# Substitutions in a nanobody against a bacterial recombinase domain-containing protein

The target is a bacterial recombinase domain-containing protein, possibly a single domain of it: MKLPYGYVLAGEEIIVHEGKADVVRSIFEYYLVGASLGKIVDMLFAKSIPSPTGNPKWTRAAVDKLLTNKKYIPIVGMKVYLDTQFEKGHRCNVDYDKAGHPRKSTRYQSSSIEME

The starting binder is a nanobody, numbered sequentially along its chain: EVQLVESGGGQVETGGSLRLSCQASGSIRSILFMAWFRQRPGKEREFVATIDSGNGGTTYGSSVKGRFTISRDNAKSTVYLQMNSLKPEDTAVYYCYALTLDGESWGQGTQVTVSS

This is the structural model for those sequences.
């Protein structure tokens, strides 16, 4: 059984590690106020917060993976999670230039978690 | 390996009430949260309500807030959805949902029909 960053076992119970949960909440908050993945990585490094694998610096991919992980809904709440998915979809659409490259058009409804 | 069984669906008049139940079994200690979704005729499955397995925090979809209440028993193996002030627009198949460390589980669904 692999536990996501922010969770620990207490006996047989899965509980939140509050220190790491604060890091998770900060990552979501920074993203929602407009920070890029790279900026979030830099902010975590400046605070000496190691990656889930123990590296001194997170990767952009690790931050992105965390932001899309439904397992963080208990830590950040459903609204923050869904707002984050909406913002990620919005940023993808803005990344396309006037050359007509295909756009990723992802729409969240307030009642969806991107699942069938 | 979590199994979810819904009950309590049925037919009710506009303005009426129903209470749905969802019993979880199997590897229930791996559950991070439980939720209710619904699928209205011709629509995509949409979020209704969630309750965290840890602190019991709740979140509701905007179309049901104030009318529906999610709750659970002390064992965290059964969740309920109390549906008040029902409208024809609430007619749907209601699905119980659990997110676990290993993936997600869905119930078979229970039909709720609200007649005008």
């Amino acid at each position: 059984m692999k536990l996501p960053y922010g969770y620990v076992l207490a006996g047989e119970e899965i509980i939140v590690h509050e220190g790491k949960a604060d890091v998770v909440r900060s990552i979501f908050e920074y993203y929602l106020v407009g920070a890029s993945l790279g900026k979030i990585v830099d902010m975590l490094f400046a605070k000496s917060i190691p990656s889930p694998t123990g590296n001194p610096k997170w990767t952009r991919a690790a931050v992105d993976k965390l932001l899309t992980n439904k397992k963080y809904i208990p830590i950040v709440g459903m609204k923050v999670y869904l707002d984050t998915q909406f913002e990620k979809g919005h940023r993808c659409n803005v990344d396309y230039d006037k050359a007509g490259h295909p756009r990723k058009s992802t729409r969240y409804q307030s009642s969806s978690i991107e699942m069938e | 390996e979590v199994q979810l069984v819904e009950s309590g669906g049925g037919q009710v008049e506009t303005g009426g009430s129903l209470r749905l139940s969802c019993q979880a079994s199997g590897s229930i200690r791996s559950i991070l949260f439980m939720a209710w979704f619904r699928q209205r005729p011709g629509k995509e499955r949409e979020f209704v309500a969630t309750i965290d397995s840890g602190n019991g925090g709740t979140t509701y979809g905007s179309s049901v807030k104030g009318r529906f209440t999610i709750s659970r028993d002390n064992a965290k193996s059964t969740v309920y959805l109390q549906m008040n002030s029902l409208k024809p627009e609430d007619t749907a198949v209601y699905y119980c949902y659990a997110l676990t460390l290993d993936g997600e589980s869905w119930g078979q669904g229970t039909q709720v029909t609200v007649s005008s």

Every structure and outcome below comes from a model's prediction, and none from an experiment.

1. The first design makes two substitutions in the binder's CDR3, Y97H and L101I. Tyr97 only grazes the target's Lys70, while Leu101 lies against the target's Met1, Leu3, Pro4 and Ile14 and makes a backbone hydrogen bond to Lys71. As far as predicted binding goes, the pair is detrimental, and the starting design remains the parent sequence. The model cannot place the variant with confidence, so there are no new contacts to read. Isoleucine branches closer to the backbone than leucine and may fit that nonpolar patch poorly, but the histidine could equally be responsible.

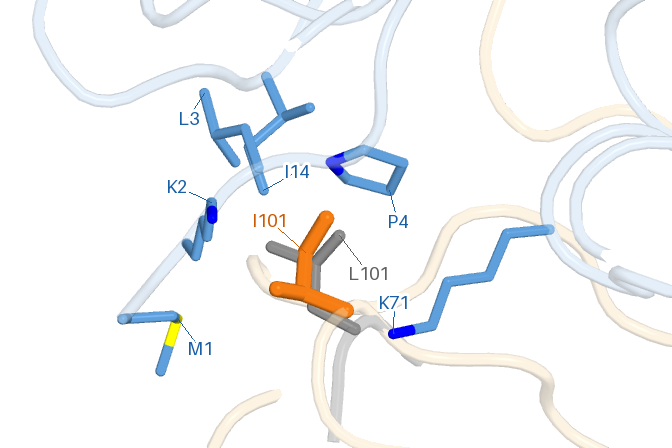
L101I is shown near the target's Met1, Leu3, Pro4, Ile14 and Lys71, with the old side chain in gray, the new one in orange and target residues in blue. The close-ups each come from a single predicted structure, whose polar contacts are dashed; the text goes by what most predictions agree on, which may be fewer bonds.

2. L32F changes a CDR1 leucine that rests against the target's Tyr7, Ile14 and Lys71. The short version for L32F: likely better binding, so it enters the parent sequence. Phe32 keeps those partners and also reaches the target's Pro4, which the binder's Leu101 gives up as the pose shifts. A flat ring plausibly covers more of this surface, since tyrosine, proline, isoleucine and the hydrocarbon stem of lysine all offer nonpolar faces.

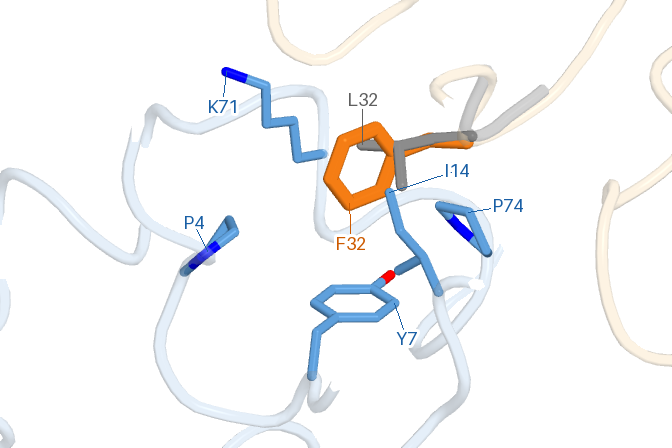
L32F is shown with the target's Pro4, Tyr7, Ile14, Lys71 and Pro74.

3. L99V and T100A alter neighboring CDR3 residues. Leu99 contacts the target's Lys70 and Lys71, and Thr100 just brushes Lys71. In the model, this pair strongly favors binding to the target, and both substitutions are carried forward. Val99 now contacts Lys70 alone, Ala100 still brushes Lys71, and the binder's framework residue Phe47 picks up the target's Met115. These small changes hardly explain so large a gain. Smaller side chains may let the loop settle more comfortably against the target's helix, but neither substitution can be credited separately.

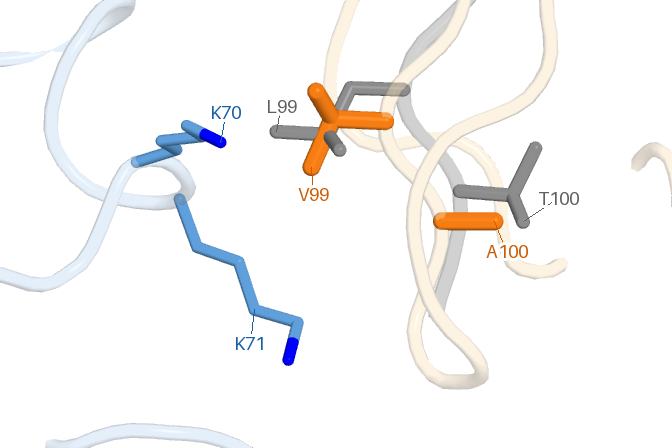
L99V and T100A are shown beside the target's Lys70 and Lys71.

4. F32L restores the starting leucine in place of the ring that touches the target's Pro4, Tyr7, Ile14 and Lys71. Swap in F32L and the binder is predicted to bind about as well as the parent sequence, which keeps Phe32. Leu32 loses Pro4, but the pose shifts and the binder's Leu101 takes over that contact. The binder's Glu104 also meets the target's Lys70, while Phe47 leaves Met115. The advantage of phenylalanine in design 2 seems to depend on context and is no longer evident with the altered CDR3.

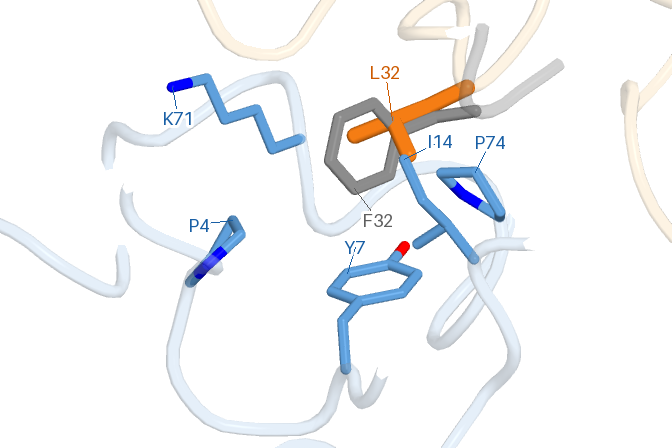
F32L is shown with the target's Pro4, Tyr7, Ile14, Lys71 and Pro74.

5. This design combines R29S with F32L, both in CDR1. Arg29 lies against the target's Glu12 and forms a salt bridge with it, and Phe32 covers Pro4, Tyr7, Ile14 and Lys71. Bottom line on the pair: predicted binding is essentially unaffected, and the parent sequence stays. Ser29 loses the salt bridge and only skims the target's Ile14. The shifted pose brings the same contact changes as in design 4, plus a contact between the binder's Phe37 and the target's Met78. Because F32L alone is also neutral, the salt bridge appears to contribute little. That is common for charge pairs at a protein surface, where water competes for both partners.

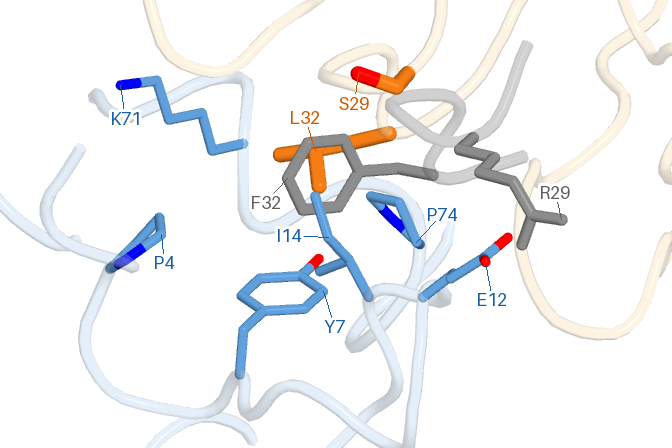
R29S and F32L are shown with the target's Pro4, Tyr7, Glu12, Ile14, Lys71 and Pro74.

6. F33Y in CDR1 comes together with D102K in CDR3. Phe33 sits against the target's Ile73 and Pro74, and Asp102 has only a glancing contact with Met1. For binding to the target, the combination is predicted to be severely detrimental, and it is not kept. No reliable binding arrangement emerges. Tyrosine may push a hydroxyl into a nonpolar contact, or the reversed charge at 102 may be unwelcome near the target's lysines. This design cannot separate the two possibilities.

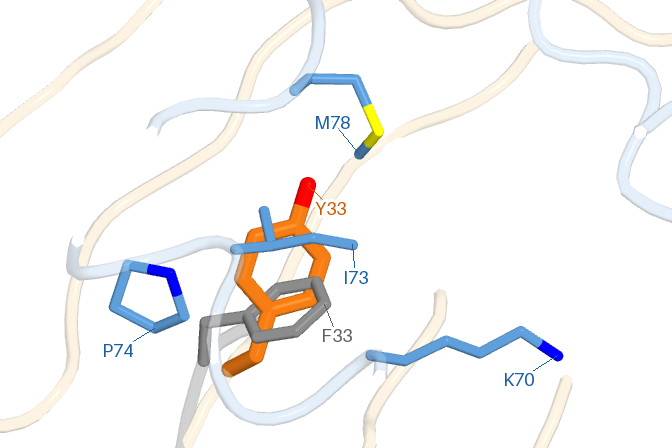
F33Y, laid onto the parent sequence's pose, is shown with the target's Lys70, Ile73, Pro74 and Met78.

7. D52N changes a CDR2 aspartate that contacts the target's Pro74. In short, D52N likely means better binding, and it joins the parent sequence. Asn52 contacts the same proline, while the pose shifts and the binder's Phe47 trades the target's Met115 for Ile113. Aspartate and asparagine are nearly the same size, so the likely difference is charge. Proline offers a carboxylate nothing to pair with, and a neutral amide should cost less to shield from water.

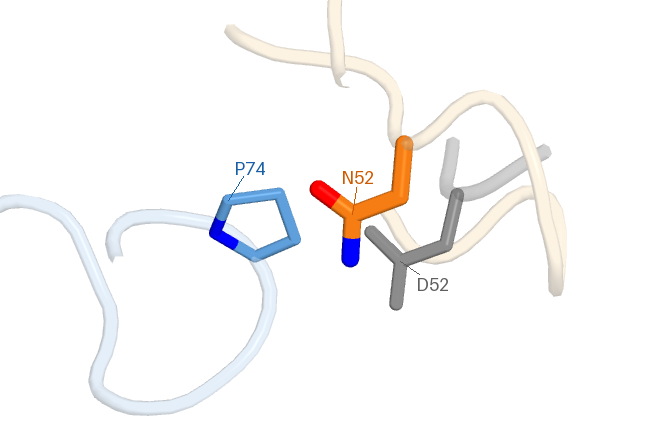
D52N is shown next to the target's Pro74.

8. N52R puts a long, positively charged side chain where the binder's Asn52 meets the target's Pro74. This CDR2 substitution is computed to strongly disfavor binding, so Asn52 stays. Arg52 keeps the proline contact and even adds a hydrogen bond to its backbone, while the binder's Ser62 loses the target's Glu114. An extra hydrogen bond does not guarantee a gain. Here it probably fails to repay the cost of confining a large, flexible, charged group.

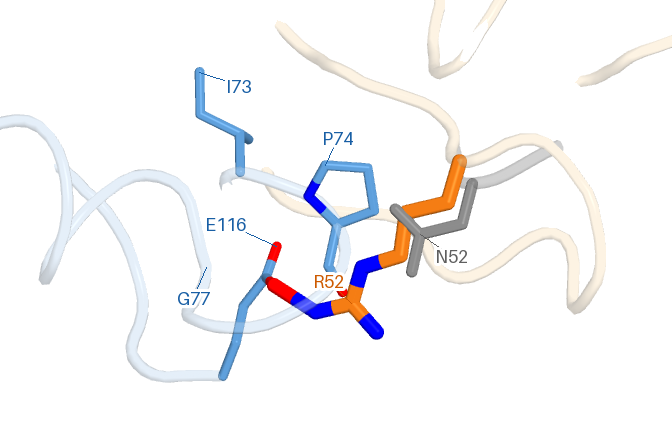
N52R is shown with the target's Ile73, Pro74, Gly77 and Glu116.

9. F32L is now made in the parent sequence that carries Asn52, where Phe32 still touches the target's Pro4, Tyr7, Ile14 and Lys71. With leucine swapped in, the binder is expected to bind much like the parent sequence, and Phe32 is retained. Leu32 holds Tyr7, Ile14 and Lys71, and the binder's Leu101 again takes up Pro4. The two binder positions seem to share one patch, with either able to cover the proline.

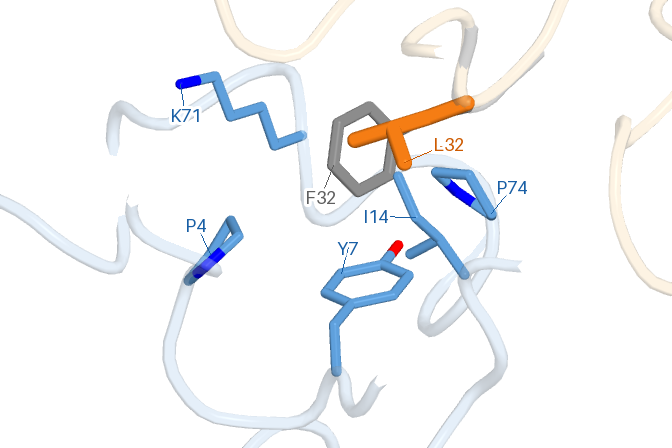
F32L is shown among the target's Pro4, Tyr7, Ile14, Lys71 and Pro74.

10. F32Y adds a hydroxyl to the binder's ring that lies against the target's Pro4, Tyr7, Ile14 and Lys71. The bottom line on F32Y is much poorer predicted binding, and the parent sequence is unchanged. Tyr32 touches exactly the same residues, so the contacts do not explain the drop. One reasonable inference is that the hydroxyl crowds the site or is cut off from water without finding a hydrogen-bond partner.

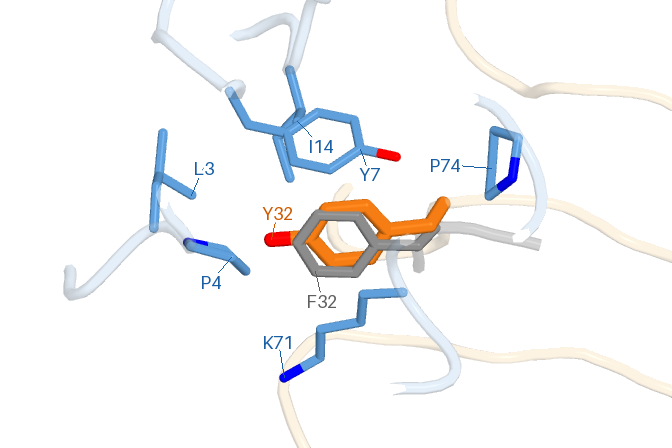
F32Y is shown with the target's Leu3, Pro4, Tyr7, Ile14, Lys71 and Pro74.

11. F32V places a small, branched side chain at the same position, where Phe32 spans the target's Pro4, Tyr7, Ile14 and Lys71. As far as modelled binding goes, F32V is detrimental, and it is dropped. Val32 keeps Tyr7 and Lys71 and gains Pro74, but loses Pro4 and Ile14. In the shifted pose, the binder's Leu101 reaches Pro4 and its Lys76 forms a salt bridge with the target's Glu13, while its Phe47 and Ser62 lose Ile113 and Glu114, respectively. Valine is probably too short to fill the site, as it misses the Ile14 contact that both leucine and phenylalanine make.

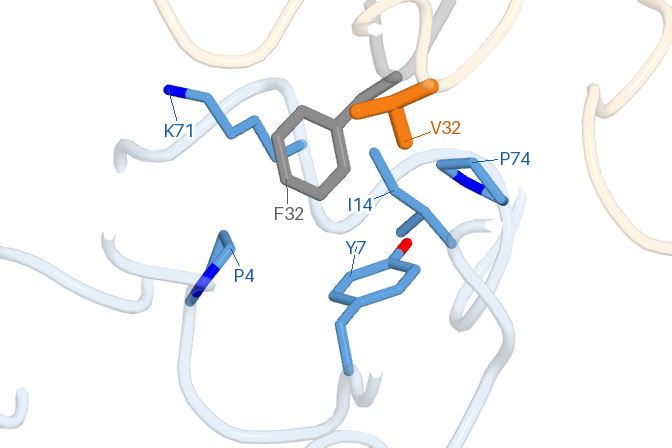
F32V is shown with the target's Pro4, Tyr7, Ile14, Lys71 and Pro74.

12. N52M replaces the binder's amide beside the target's Pro74 with a longer, nonpolar side chain. The short version for N52M: likely far worse binding, so the parent sequence keeps Asn52. Met52 contacts Pro74 and extends to the target's Val16, while the binder's Lys65 loses Glu116. Methionine is uncharged, so removing the charge at 52 is evidently not enough. Taken with the aspartate and arginine results, this suggests that the position suits a side chain that is both short and neutral.

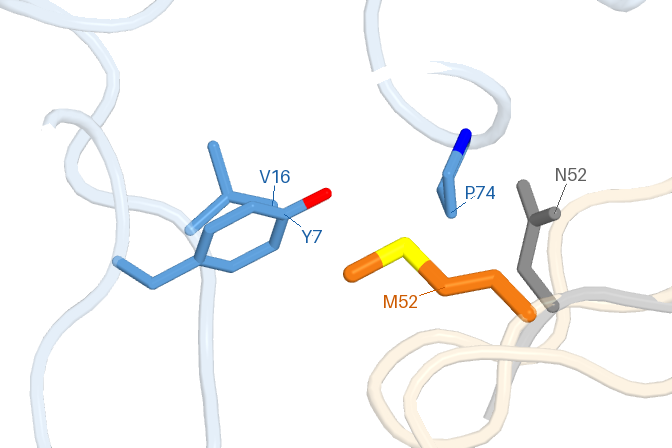
N52M is shown with the target's Tyr7, Val16 and Pro74.

13. V99Y enlarges a CDR3 residue that, in the current parent sequence, contacts the target's Lys70 and Lys71. The prediction is that V99Y heavily disfavors binding, and Val99 is retained. Tyr99 touches both lysines, the binder's Arg29 gains contact with the target's Glu12, and Asn52 forms a hydrogen bond to the backbone of the target's Pro74. Nothing in these contacts accounts for the loss. The ring may be too bulky to sit comfortably against this helix, which would agree with the gain seen when positions 99 and 100 shrink together.

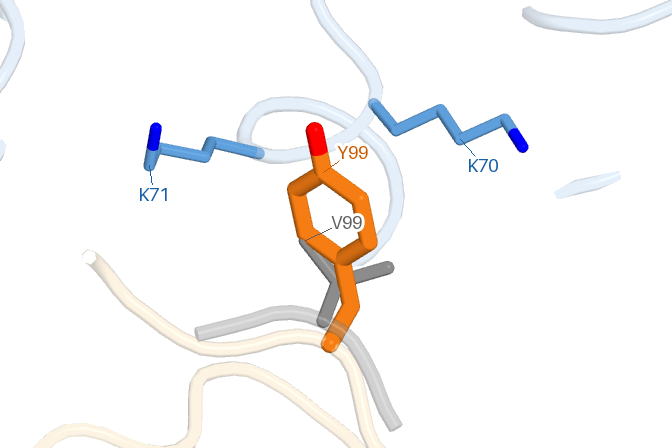
V99Y is shown beside the target's Lys70 and Lys71.

14. F32E introduces a negative charge where the binder's Phe32 meets the target's Pro4, Tyr7, Ile14 and Lys71. Swap in F32E and the binder ends up far weaker in the prediction, so the substitution is discarded. The model finds no placement it can trust. Although Lys71 might look like a partner for glutamate, the site is largely nonpolar, and burying a carboxylate there probably costs more than any charge pairing returns.

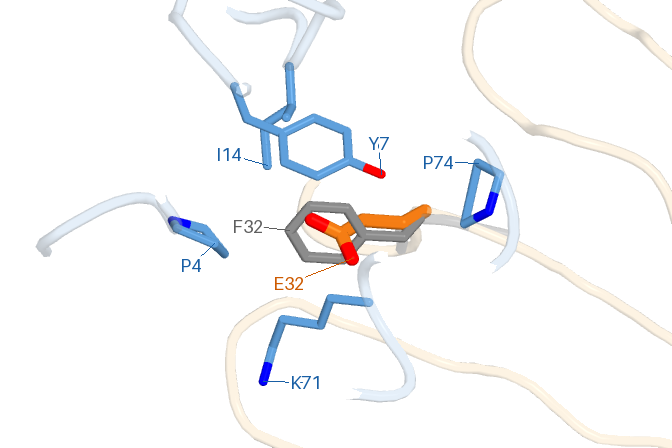
F32E, laid onto the parent sequence's pose, is shown with the target's Pro4, Tyr7, Ile14, Lys71 and Pro74.

15. F33S exchanges the binder's ring against the target's Ile73 and Pro74 for a small polar group. Bottom line on F33S: far poorer binding is expected, and Phe33 stays. The modelled complex is too uncertain to yield contacts. Since this substitution is made alone, it points directly to the importance of Phe33. Serine presumably leaves the nonpolar face of the target's helix uncovered.

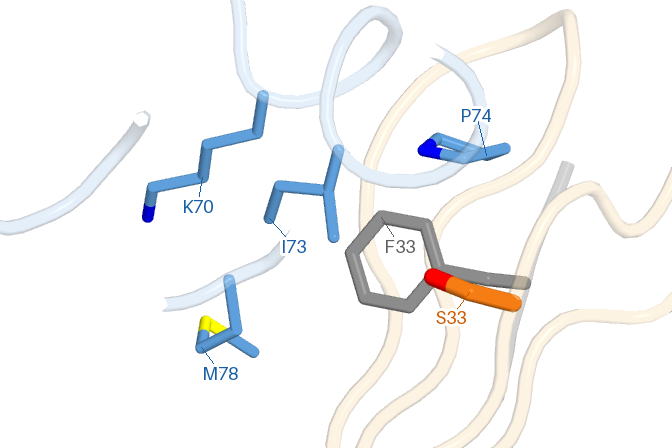
F33S is shown with the target's Lys70, Ile73, Pro74 and Met78.

16. F33E sets a glutamate in place of the same binder phenylalanine, opposite the target's Ile73 and Pro74. Where predicted binding is concerned, F33E is highly detrimental, and the parent sequence stands. Again the binder has no dependable position on the target. Glutamate is longer than serine, but it brings a charge to residues that cannot pair with it. Both results suggest that this contact depends on a sizeable nonpolar surface.

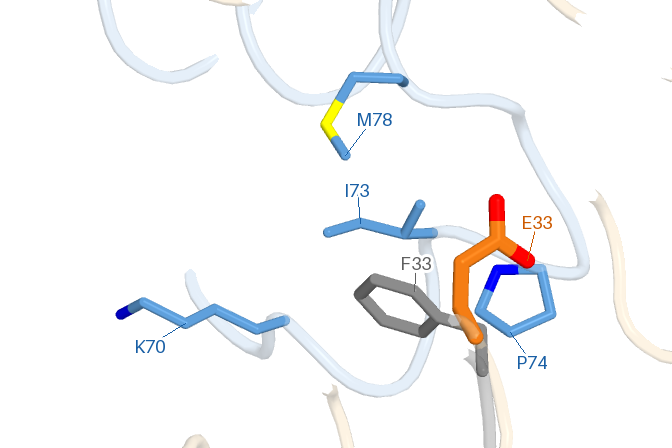
F33E is shown with the target's Lys70, Ile73, Pro74 and Met78.

The best design overall is design 7, which carries L32F, D52N, L99V and T100A. It is predicted to bind far better than the starting design, and its interface is modelled with confidence.

Its sequence is: EVQLVESGGGQVETGGSLRLSCQASGSIRSIFFMAWFRQRPGKEREFVATINSGNGGTTYGSSVKGRFTISRDNAKSTVYLQMNSLKPEDTAVYYCYAVALDGESWGQGTQVTVSS

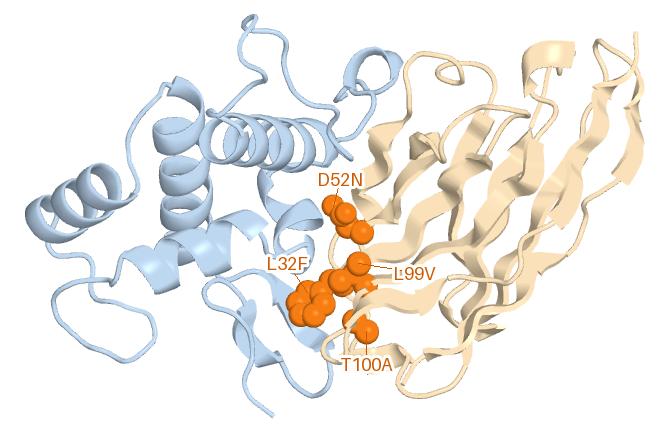
The whole final complex is shown with the target in pale blue, the binder in pale orange and the side chains that differ from the start as orange spheres.

Against this target, the predictions favor nonpolar side chains of well-matched size at the center of the interface. Binder position 32 covers the target's patch around Tyr7, Ile14 and Lys71, and suits phenylalanine or, with the final CDR3, leucine about equally. Position 33 favors phenylalanine against the target's Ile73 and Pro74, and position 52 favors a short, neutral asparagine beside that proline. In CDR3, the compact pair Val99 and Ala100 does well next to the target's Lys70 and Lys71. Leu101, which covers the target's Met1, Leu3 and Ile14, looks worth keeping, although it is never changed alone.

The binder's framework extends the modelled interface. Its Phe37 and Phe47 meet the target's Met78, Phe47 also meets Ile113, and its Tyr60, Ser62 and Lys65 engage the target's tail from Ser112 to Glu116. None of these positions is varied, so their preferences are unknown.

The predictions argue against valine, tyrosine or glutamate at binder position 32, serine or glutamate at 33, long or charged side chains at 52, and a bulky ring at 99. The salt bridge from the binder's Arg29 appears dispensable, and added contacts or hydrogen bonds are a poor guide to predicted binding when the side chain does not suit its site.